Side-chain substitutions in a minibinder against an AsnC family protein

The target was an AsnC family protein from Actinomycetes.

Target sequence: MALASPGPIRIAKGAAAESHNPNSHYPNSRYPNRSVRCHVVVQAYILIQTEVGKAASVAEAIAGIAGVVLAEDVTGPYDVIARVEANTVDELGKLVIAKIQDVPGITRTLTCTVVHV

Starting binder sequence: SNNLKLFETLKTKIKNVLTRIPVSDFRKVIREILKTIRRELRKAGISKRTIRRVLREARKIRRKLREKGKDTAENILKAVMLVILALLF

The two are predicted to dock like this:
Amino acid sequence: MALASPGPIRIAKGAAAESHNPNSHYPNSRYPNRSVRCHVVVQAYILIQTEVGKAASVAEAIAGIAGVVLAEDVTGPYDVIARVEANTVDELGKLVIAKIQDVPGITRTLTCTVVHV
Amino acid sequence: SNNLKLFETLKTKIKNVLTRIPVSDFRKVIREILKTIRRELRKAGISKRTIRRVLREARKIRRKLREKGKDTAENILKAVMLVILALLF
Repeated sequence: MALASPGPIRIAKGAAAESHNPNSHYPNSRYPNRSVRCHVVVQAYILIQTEVGKAASVAEAIAGIAGVVLAEDVTGPYDVIARVEANTVDELGKLVIAKIQDVPGITRTLTCTVVHV
Repeated sequence: SNNLKLFETLKTKIKNVLTRIPVSDFRKVIREILKTIRRELRKAGISKRTIRRVLREARKIRRKLREKGKDTAENILKAVMLVILALLF
């Protein structure tokens, strides 16, 4: 069986993040999905205020929740911004209402759904 | 859990409206969706001001879908529930 050769691609070089977390053994199921035709139907950004000094721990906790694409502590009137994605509105609602909002240290959230009309 | 129950109740009842009333009857379908939202939010103790905002935004998104020819029952339910999630949760 001949394997398809990758074509030559001009790619801007990016600096690889250097992480030597010994517990970062991620299964390739996280990113072997090169052929995915975006199954993401609904997206939202969650703007989060935290207790003083809790932004980093809240961001880390939220980043570990399935369906959260990223969670970063930020400057400004909110302390953490998360991007979330789900296949259905039902899944997005459960993610926001039942999982994100239960993270300790959160004082307020604001959900900004992405519009695709 | 009360918030999740409200979210699921709204979804179920709006889906039922969209099953009962063809989306081509756009005045009746939006009237019944807005009536459903108002009723359930009043039951949940949501302020009149917040209810009015949810109804206004739901009407807007329904109109935008119609203008773009995307007003299927699935798209209406999805868009209205995203409005609800954004404004109430």

All structures and binding effects described here were predicted by computation, and none was measured.

Variant 1. What changing glutamate 8 to asparagine in the binder's first helix produced was essentially unaltered predicted binding. Glu8 had placed a negative charge near the target's Asp90, whereas the neutral Asn8 only grazed that residue. Removing a like charge can relieve repulsion, but this pairing apparently cost little. The starting sequence remained the working design.

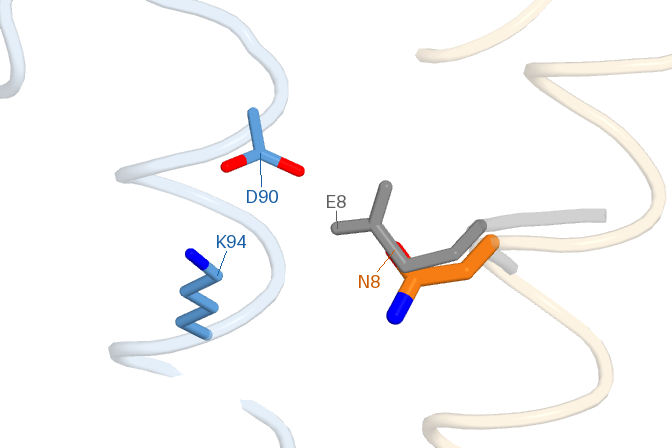
Glutamate 8 to asparagine, with the old side chain in gray, the new one in orange and target residues Asp90 and Lys94 in blue. These views use one predicted model apiece and draw its polar contacts as dashes; some don't hold up in repeat predictions, and the text doesn't count them.

Variant 2. The modelled outcome of changing leucine 4 to methionine, lysine 68 to aspartate and lysine 70 to glycine was a complex of about the same stability. In the first helix, Met4 lay against the target's Lys94 and Ile97, as leucine had. Asp68 in the third helix and Gly70 in a loop made no lasting contact, and the packing of binder positions 61, 65 and 68 against target Val117 disappeared. That patch may have contributed little here, and the substitutions were not kept.

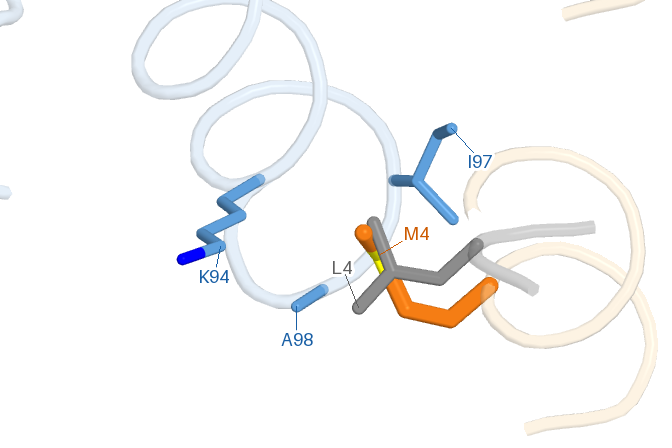
Leucine 4 to methionine, with target residues Lys94, Ile97 and Ala98.

Variant 3. With phenylalanine 7 changed to isoleucine, leucine 82 to phenylalanine and phenylalanine 89 to methionine, predicted binding worsened greatly. Phe7 in the first helix had covered target Gly93 and Ile97, Leu82 in the fourth had met target Val89 and Thr113, and the terminal Phe89 had rested on target Ile97. The variant could not be placed reliably on the target. Reshaping so much nonpolar surface probably spoiled the fit, although no single substitution could be blamed, and all were discarded.

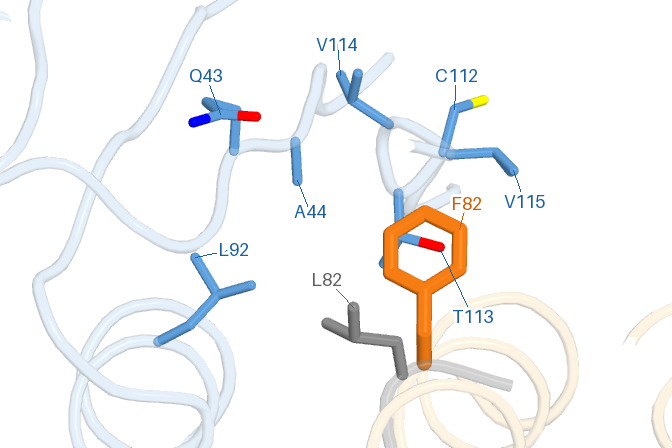
Leucine 82 to phenylalanine, with target residues including Leu92, Thr113 and Val115.

Variant 4. Changing phenylalanine 7 to leucine alone was flagged for a large predicted loss of affinity. No dependable binding arrangement emerged, so there were no new contacts to inspect. Glycine has no side chain, and the target's Gly93 leaves a shallow spot on its helix beside Ile97. A broad aromatic ring plausibly covered this spot in a way that the smaller, branched leucine could not. The working design kept Phe7.

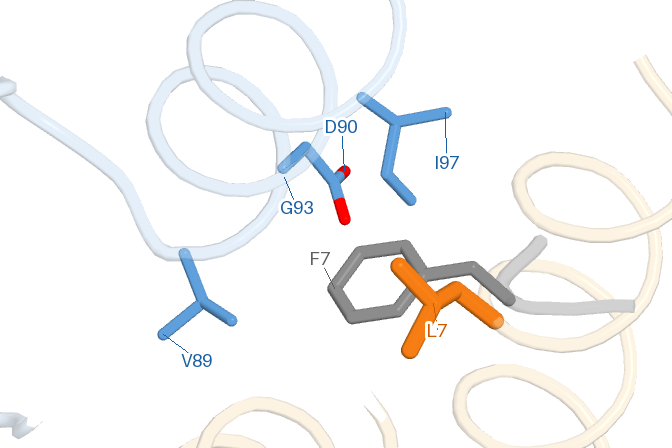
Phenylalanine 7 to leucine, with target residues Val89, Asp90, Gly93 and Ile97.

Variant 5. Predicted affinity for the alanine 86 to glycine variant stayed about the same. Ala86, in the fourth helix, had only brushed the target's Thr111 and Thr113, and Gly86 was similarly marginal against target Leu110 and Thr111. The methyl group seemed to add little to the interface, but its removal brought no advantage, so alanine stayed.

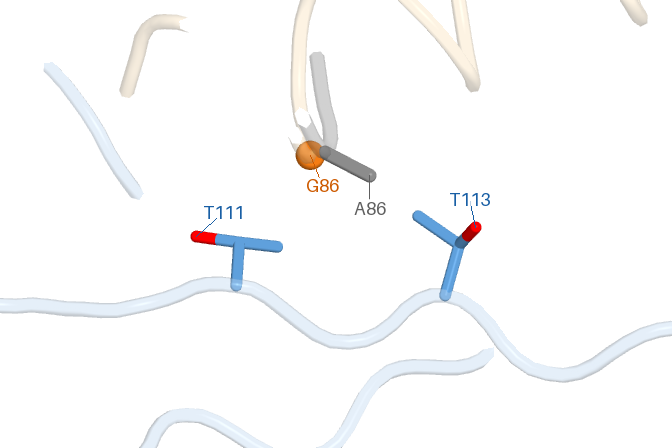
Alanine 86 to glycine, with target residues Thr111 and Thr113.

Variant 6. What changing alanine 86 to isoleucine produced was weaker predicted binding. Alanine's light contact with the target strand bearing Thr111 and Thr113 gave way to a complex of uncertain geometry. Together with the tolerance of glycine, this suggested a position with room for a small residue but not for a bulky one branched close to the backbone. The substitution was dropped.

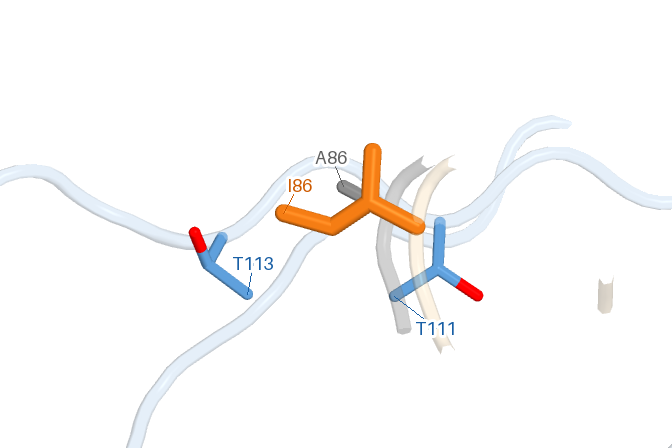
Alanine 86 to isoleucine, with target residues Thr111 and Thr113.

Variant 7. The computed outcome of changing phenylalanine 7 to tryptophan was a much more stable complex. Trp7 preserved the packing against target Gly93 and Ile97, extended it to Val89 and formed a hydrogen bond with Asp90. Tryptophan offers a wider ring system and an NH donor that phenylalanine lacks, which probably suited this nonpolar patch with an acidic edge. Binder Glu8 also gained a salt bridge to target Lys94, although binder Lys11 came near that same positive charge. Leu4 lost its contact with target Lys94, and Ile61 and Leu65 lost theirs with target Val117. This variant became the working design.

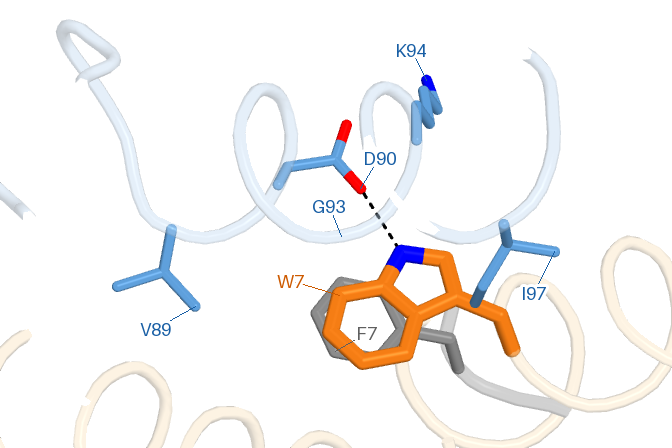
Phenylalanine 7 to tryptophan, with target residues Val89, Asp90, Gly93, Lys94 and Ile97.

Variant 8. Changing leucine 85 to isoleucine in the fourth helix was flagged for a predicted loss of affinity. Leu85 had nestled among the target's Leu92, Gly93, Val96 and Thr111, and Ile85 retained these neighbors except for Val96. The two side chains are the same size, but isoleucine branches nearer the backbone, so shape and reach were the likely difference. Leu85 was retained.

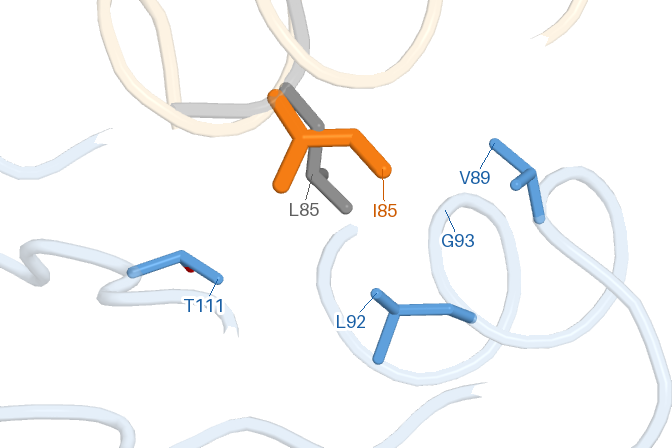
Leucine 85 to isoleucine, with target residues Val89, Leu92, Gly93 and Thr111.

Variant 9. With leucine 4 changed to phenylalanine, modelled binding worsened. Leu4 had leaned on target Ile97, while Phe4 also reached target Lys94 and Ala98, and the binder shifted on the target. Accommodating the ring may have disturbed the fit elsewhere, which would explain why broader local contact did not help. The working design was unchanged.

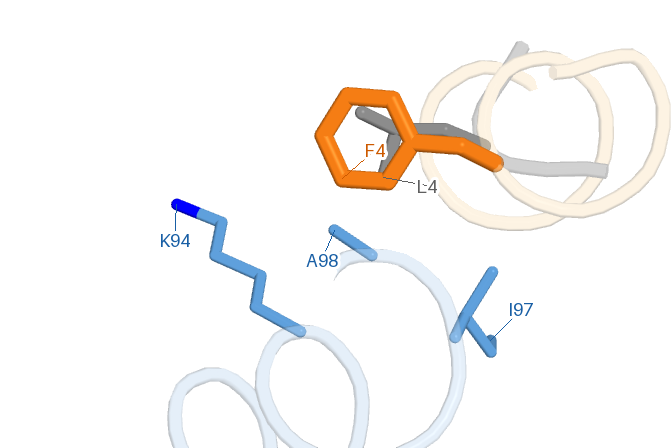
Leucine 4 to phenylalanine, with target residues Lys94, Ile97 and Ala98.

Variant 10. Predicted affinity for the glutamate 8 to aspartate variant stayed roughly level. The shorter acid preserved both the salt bridge to target Lys94 and the proximity to the like charge of target Asp90, and binder Leu4 regained contact with Lys94. The balance of attraction and repulsion presumably changed little, and Glu8 stayed in place.

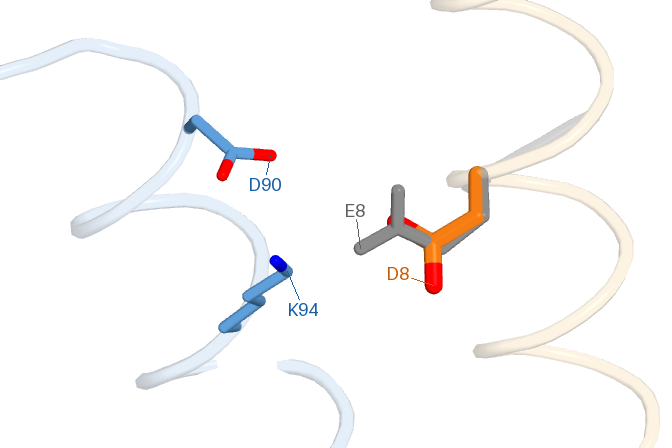
Glutamate 8 to aspartate, with target residues Asp90 and Lys94.

Variant 11. What changing arginine 63 to glutamate in the third helix produced was no appreciable difference in predicted binding. Neither side chain engaged the target consistently, which probably explained why even a reversal of charge was tolerated. The substitution was not carried forward.

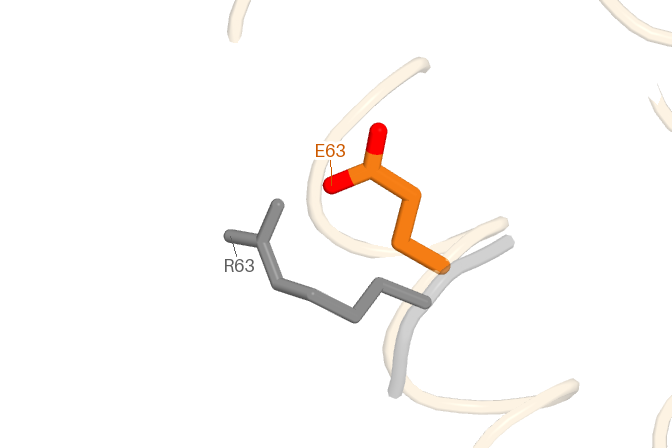
Arginine 63 to glutamate, with no target residue near enough to be drawn.

Variant 12. The modelled outcome of changing tryptophan 7 to phenylalanine, leucine 41 to alanine and arginine 62 to methionine was a complex about as stable as before. Phe7 still covered target Gly93 and Ile97 but gave up Val89 and the hydrogen bond to Asp90. Positions 41 and 62, in the second and third helices, had no persistent target contact before or after. Elsewhere, target Lys94 exchanged its charged binder neighbors, Glu8 and Lys11, for packing with Leu4. Binder Ile61 and Lys64 met target Val117, and Leu85 lost target Thr111. Undoing the tryptophan might have been expected to cost a great deal, so the other substitutions may have compensated, but the contacts did not establish how. The working design kept Trp7 and took none of these changes.

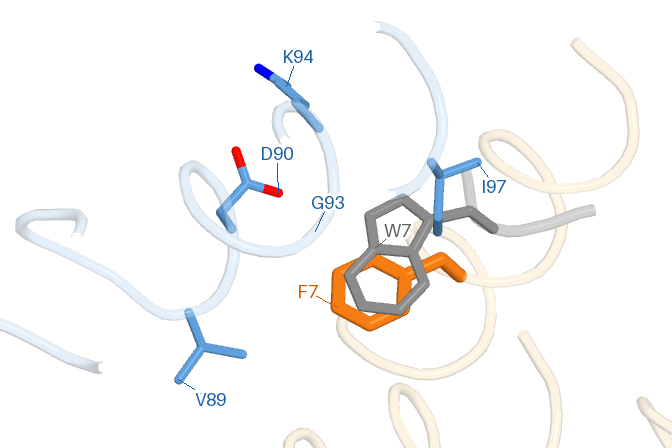
Tryptophan 7 to phenylalanine, with target residues Val89, Asp90, Gly93, Lys94 and Ile97.

Variant 13. With tryptophan 7 changed to leucine, glutamate 8 to aspartate and leucine 85 to tyrosine, predicted binding worsened sharply. Trp7 and Leu85 had both packed around target Gly93, and the variant found no well-defined position on the target. Asp8 had been harmless alone, whereas Leu7 had already fared badly, making the loss of the ring a reasonable suspect. Tyr85 may also have crowded its site, but its effect was not isolated. The variant was set aside.

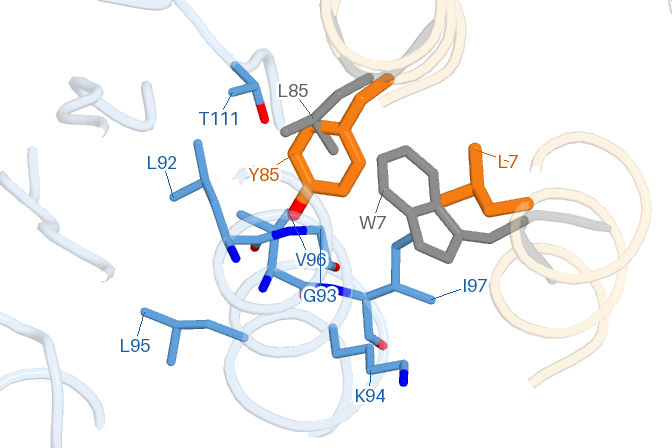
Leucine 85 to tyrosine and tryptophan 7 to leucine, with target residues including Leu92, Gly93, Val96, Ile97 and Thr111.

Variant 14. Changing lysine 11 to leucine in the first helix was flagged for a predicted gain in affinity. Lys11 had packed against target Asp90 and formed a salt bridge with it, but also lay near the positive target Lys94. Leu11 kept the packing without either charge interaction. Binder Ile61, Leu65 and Lys68 settled against target Val117, while Glu8 lost its charge pairings and Lys78 lost target Val89. An exposed salt bridge is often worth little, so relief of repulsion and the altered packing may have outweighed its loss. This variant became the working design.

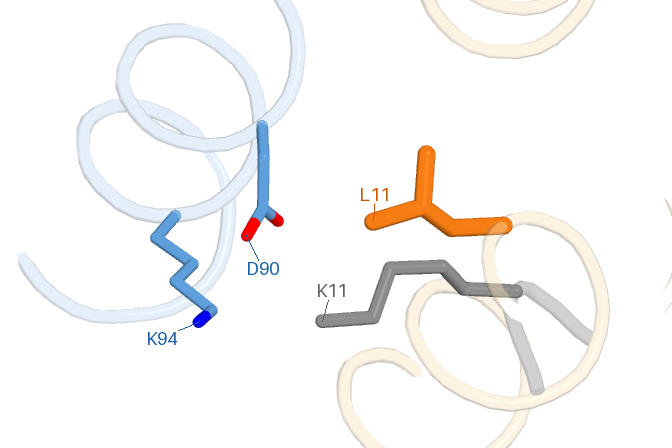
Lysine 11 to leucine, with target residues Asp90 and Lys94.

Variant 15. Predicted affinity for the variant combining lysine 68 to arginine, leucine 85 to isoleucine and phenylalanine 89 to leucine went down steeply. Some contacts looked attractive: Arg68 hydrogen-bonded to the backbone of target Val117, Leu89 added packing against target Val96 and a backbone hydrogen bond to Thr109, and Glu8 recovered its salt bridge to target Lys94. However, Ile85 lost target Val96 and Ile97, Leu4 also lost Ile97, and Leu82 lost a backbone hydrogen bond to target Thr113. Ile85 had been unfavorable alone and probably contributed, though the shares of the others were unknown. None was kept.

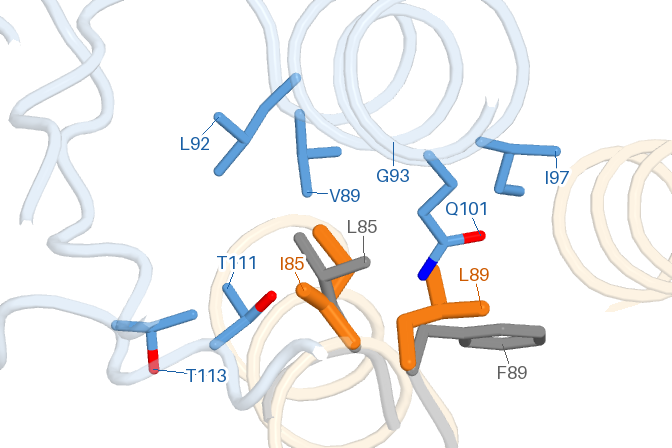
Leucine 85 to isoleucine and phenylalanine 89 to leucine, with target residues including Leu92, Ile97, Gln101 and Thr111.

Variant 16. What changing arginine 62 to methionine, lysine 64 to arginine and alanine 79 to tyrosine produced was tighter predicted binding. In the fourth helix, Ala79 had made no regular contact, but Tyr79 lay against the target's Val115 and Val117 and hydrogen-bonded to the backbone of His116. A ring tipped with a hydroxyl can serve both the nonpolar side chains and the polar backbone of such a tail. In the third helix, position 62 stayed out of the interface and position 64 still only skimmed target Val117. Tyr79 offered the most visible explanation, but it was not tested alone, and Met62 had also been present in the unexpectedly tolerated variant 12. All three entered the working design.

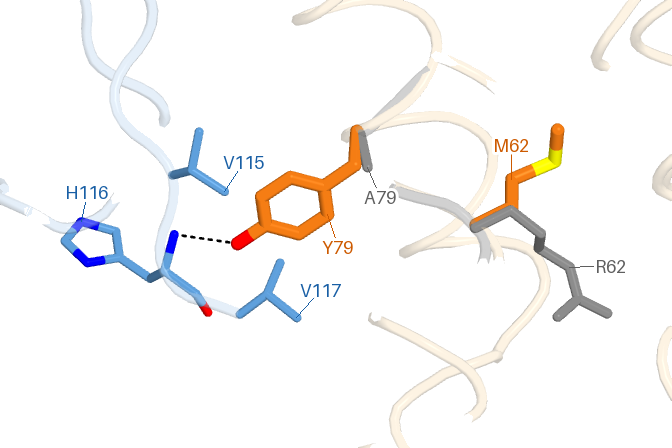
Alanine 79 to tyrosine and arginine 62 to methionine, with target residues Val115, His116 and Val117.

Variant 17. The computed outcome of changing valine 29 to isoleucine in the second helix was a complex of essentially unchanged stability. Neither residue maintained contact with the target, so the extra carbon presumably had nothing to add at the interface. Val29 was retained.

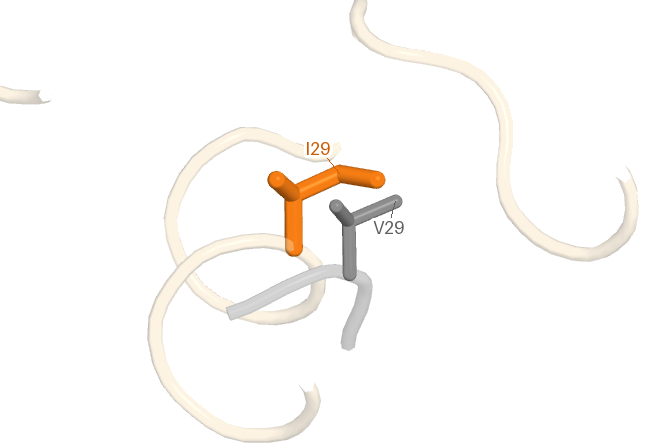
Valine 29 to isoleucine, with no target residue near enough to be drawn.

The best design overall was variant 16, which was predicted to bind far better than the starting binder. It carried phenylalanine 7 to tryptophan, lysine 11 to leucine, arginine 62 to methionine, lysine 64 to arginine and alanine 79 to tyrosine, and its interface was modelled with confidence.

Final binder sequence: SNNLKLWETLLTKIKNVLTRIPVSDFRKVIREILKTIRRELRKAGISKRTIRRVLREARKIMRRLREKGKDTAENILKYVMLVILALLF

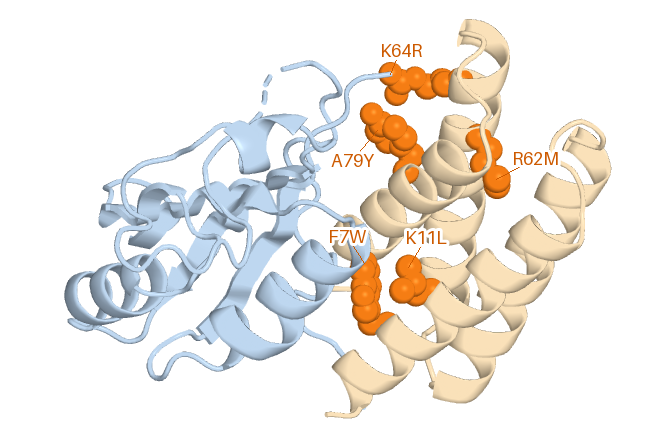
The whole final complex, with the target in pale blue, the binder in pale orange and the side chains that differ from the start as orange spheres.

The predictions favored a binder whose first and fourth helices covered the target's helical face from Val89 to Ile97 and the neighboring strand at Thr111 and Thr113. Binder position 7 called for an aromatic ring over target Gly93, with tryptophan, which also hydrogen-bonded to Asp90, preferred in the direct comparison. Position 85 did best with leucine, which reached target Val96, and position 11 did better with leucine than with lysine beside target Asp90. Binder Leu4, Met81, Leu82 and Phe89 completed the nonpolar surface, and Lys78 rested on target Val40 and Val42. At the target's tail, Leu65 and Lys68 met Val117, joined by Tyr79 as part of a favorable combination.

The predictions argued against leucine at binder position 7, phenylalanine at 4 and isoleucine at 85 or 86, and were largely indifferent to the substitutions tried alone at 8, 29 and 63. Overall, they favored nonpolar side chains shaped to their sites, with hydrogen bonds at the edges, over simply adding bulk or salt bridges.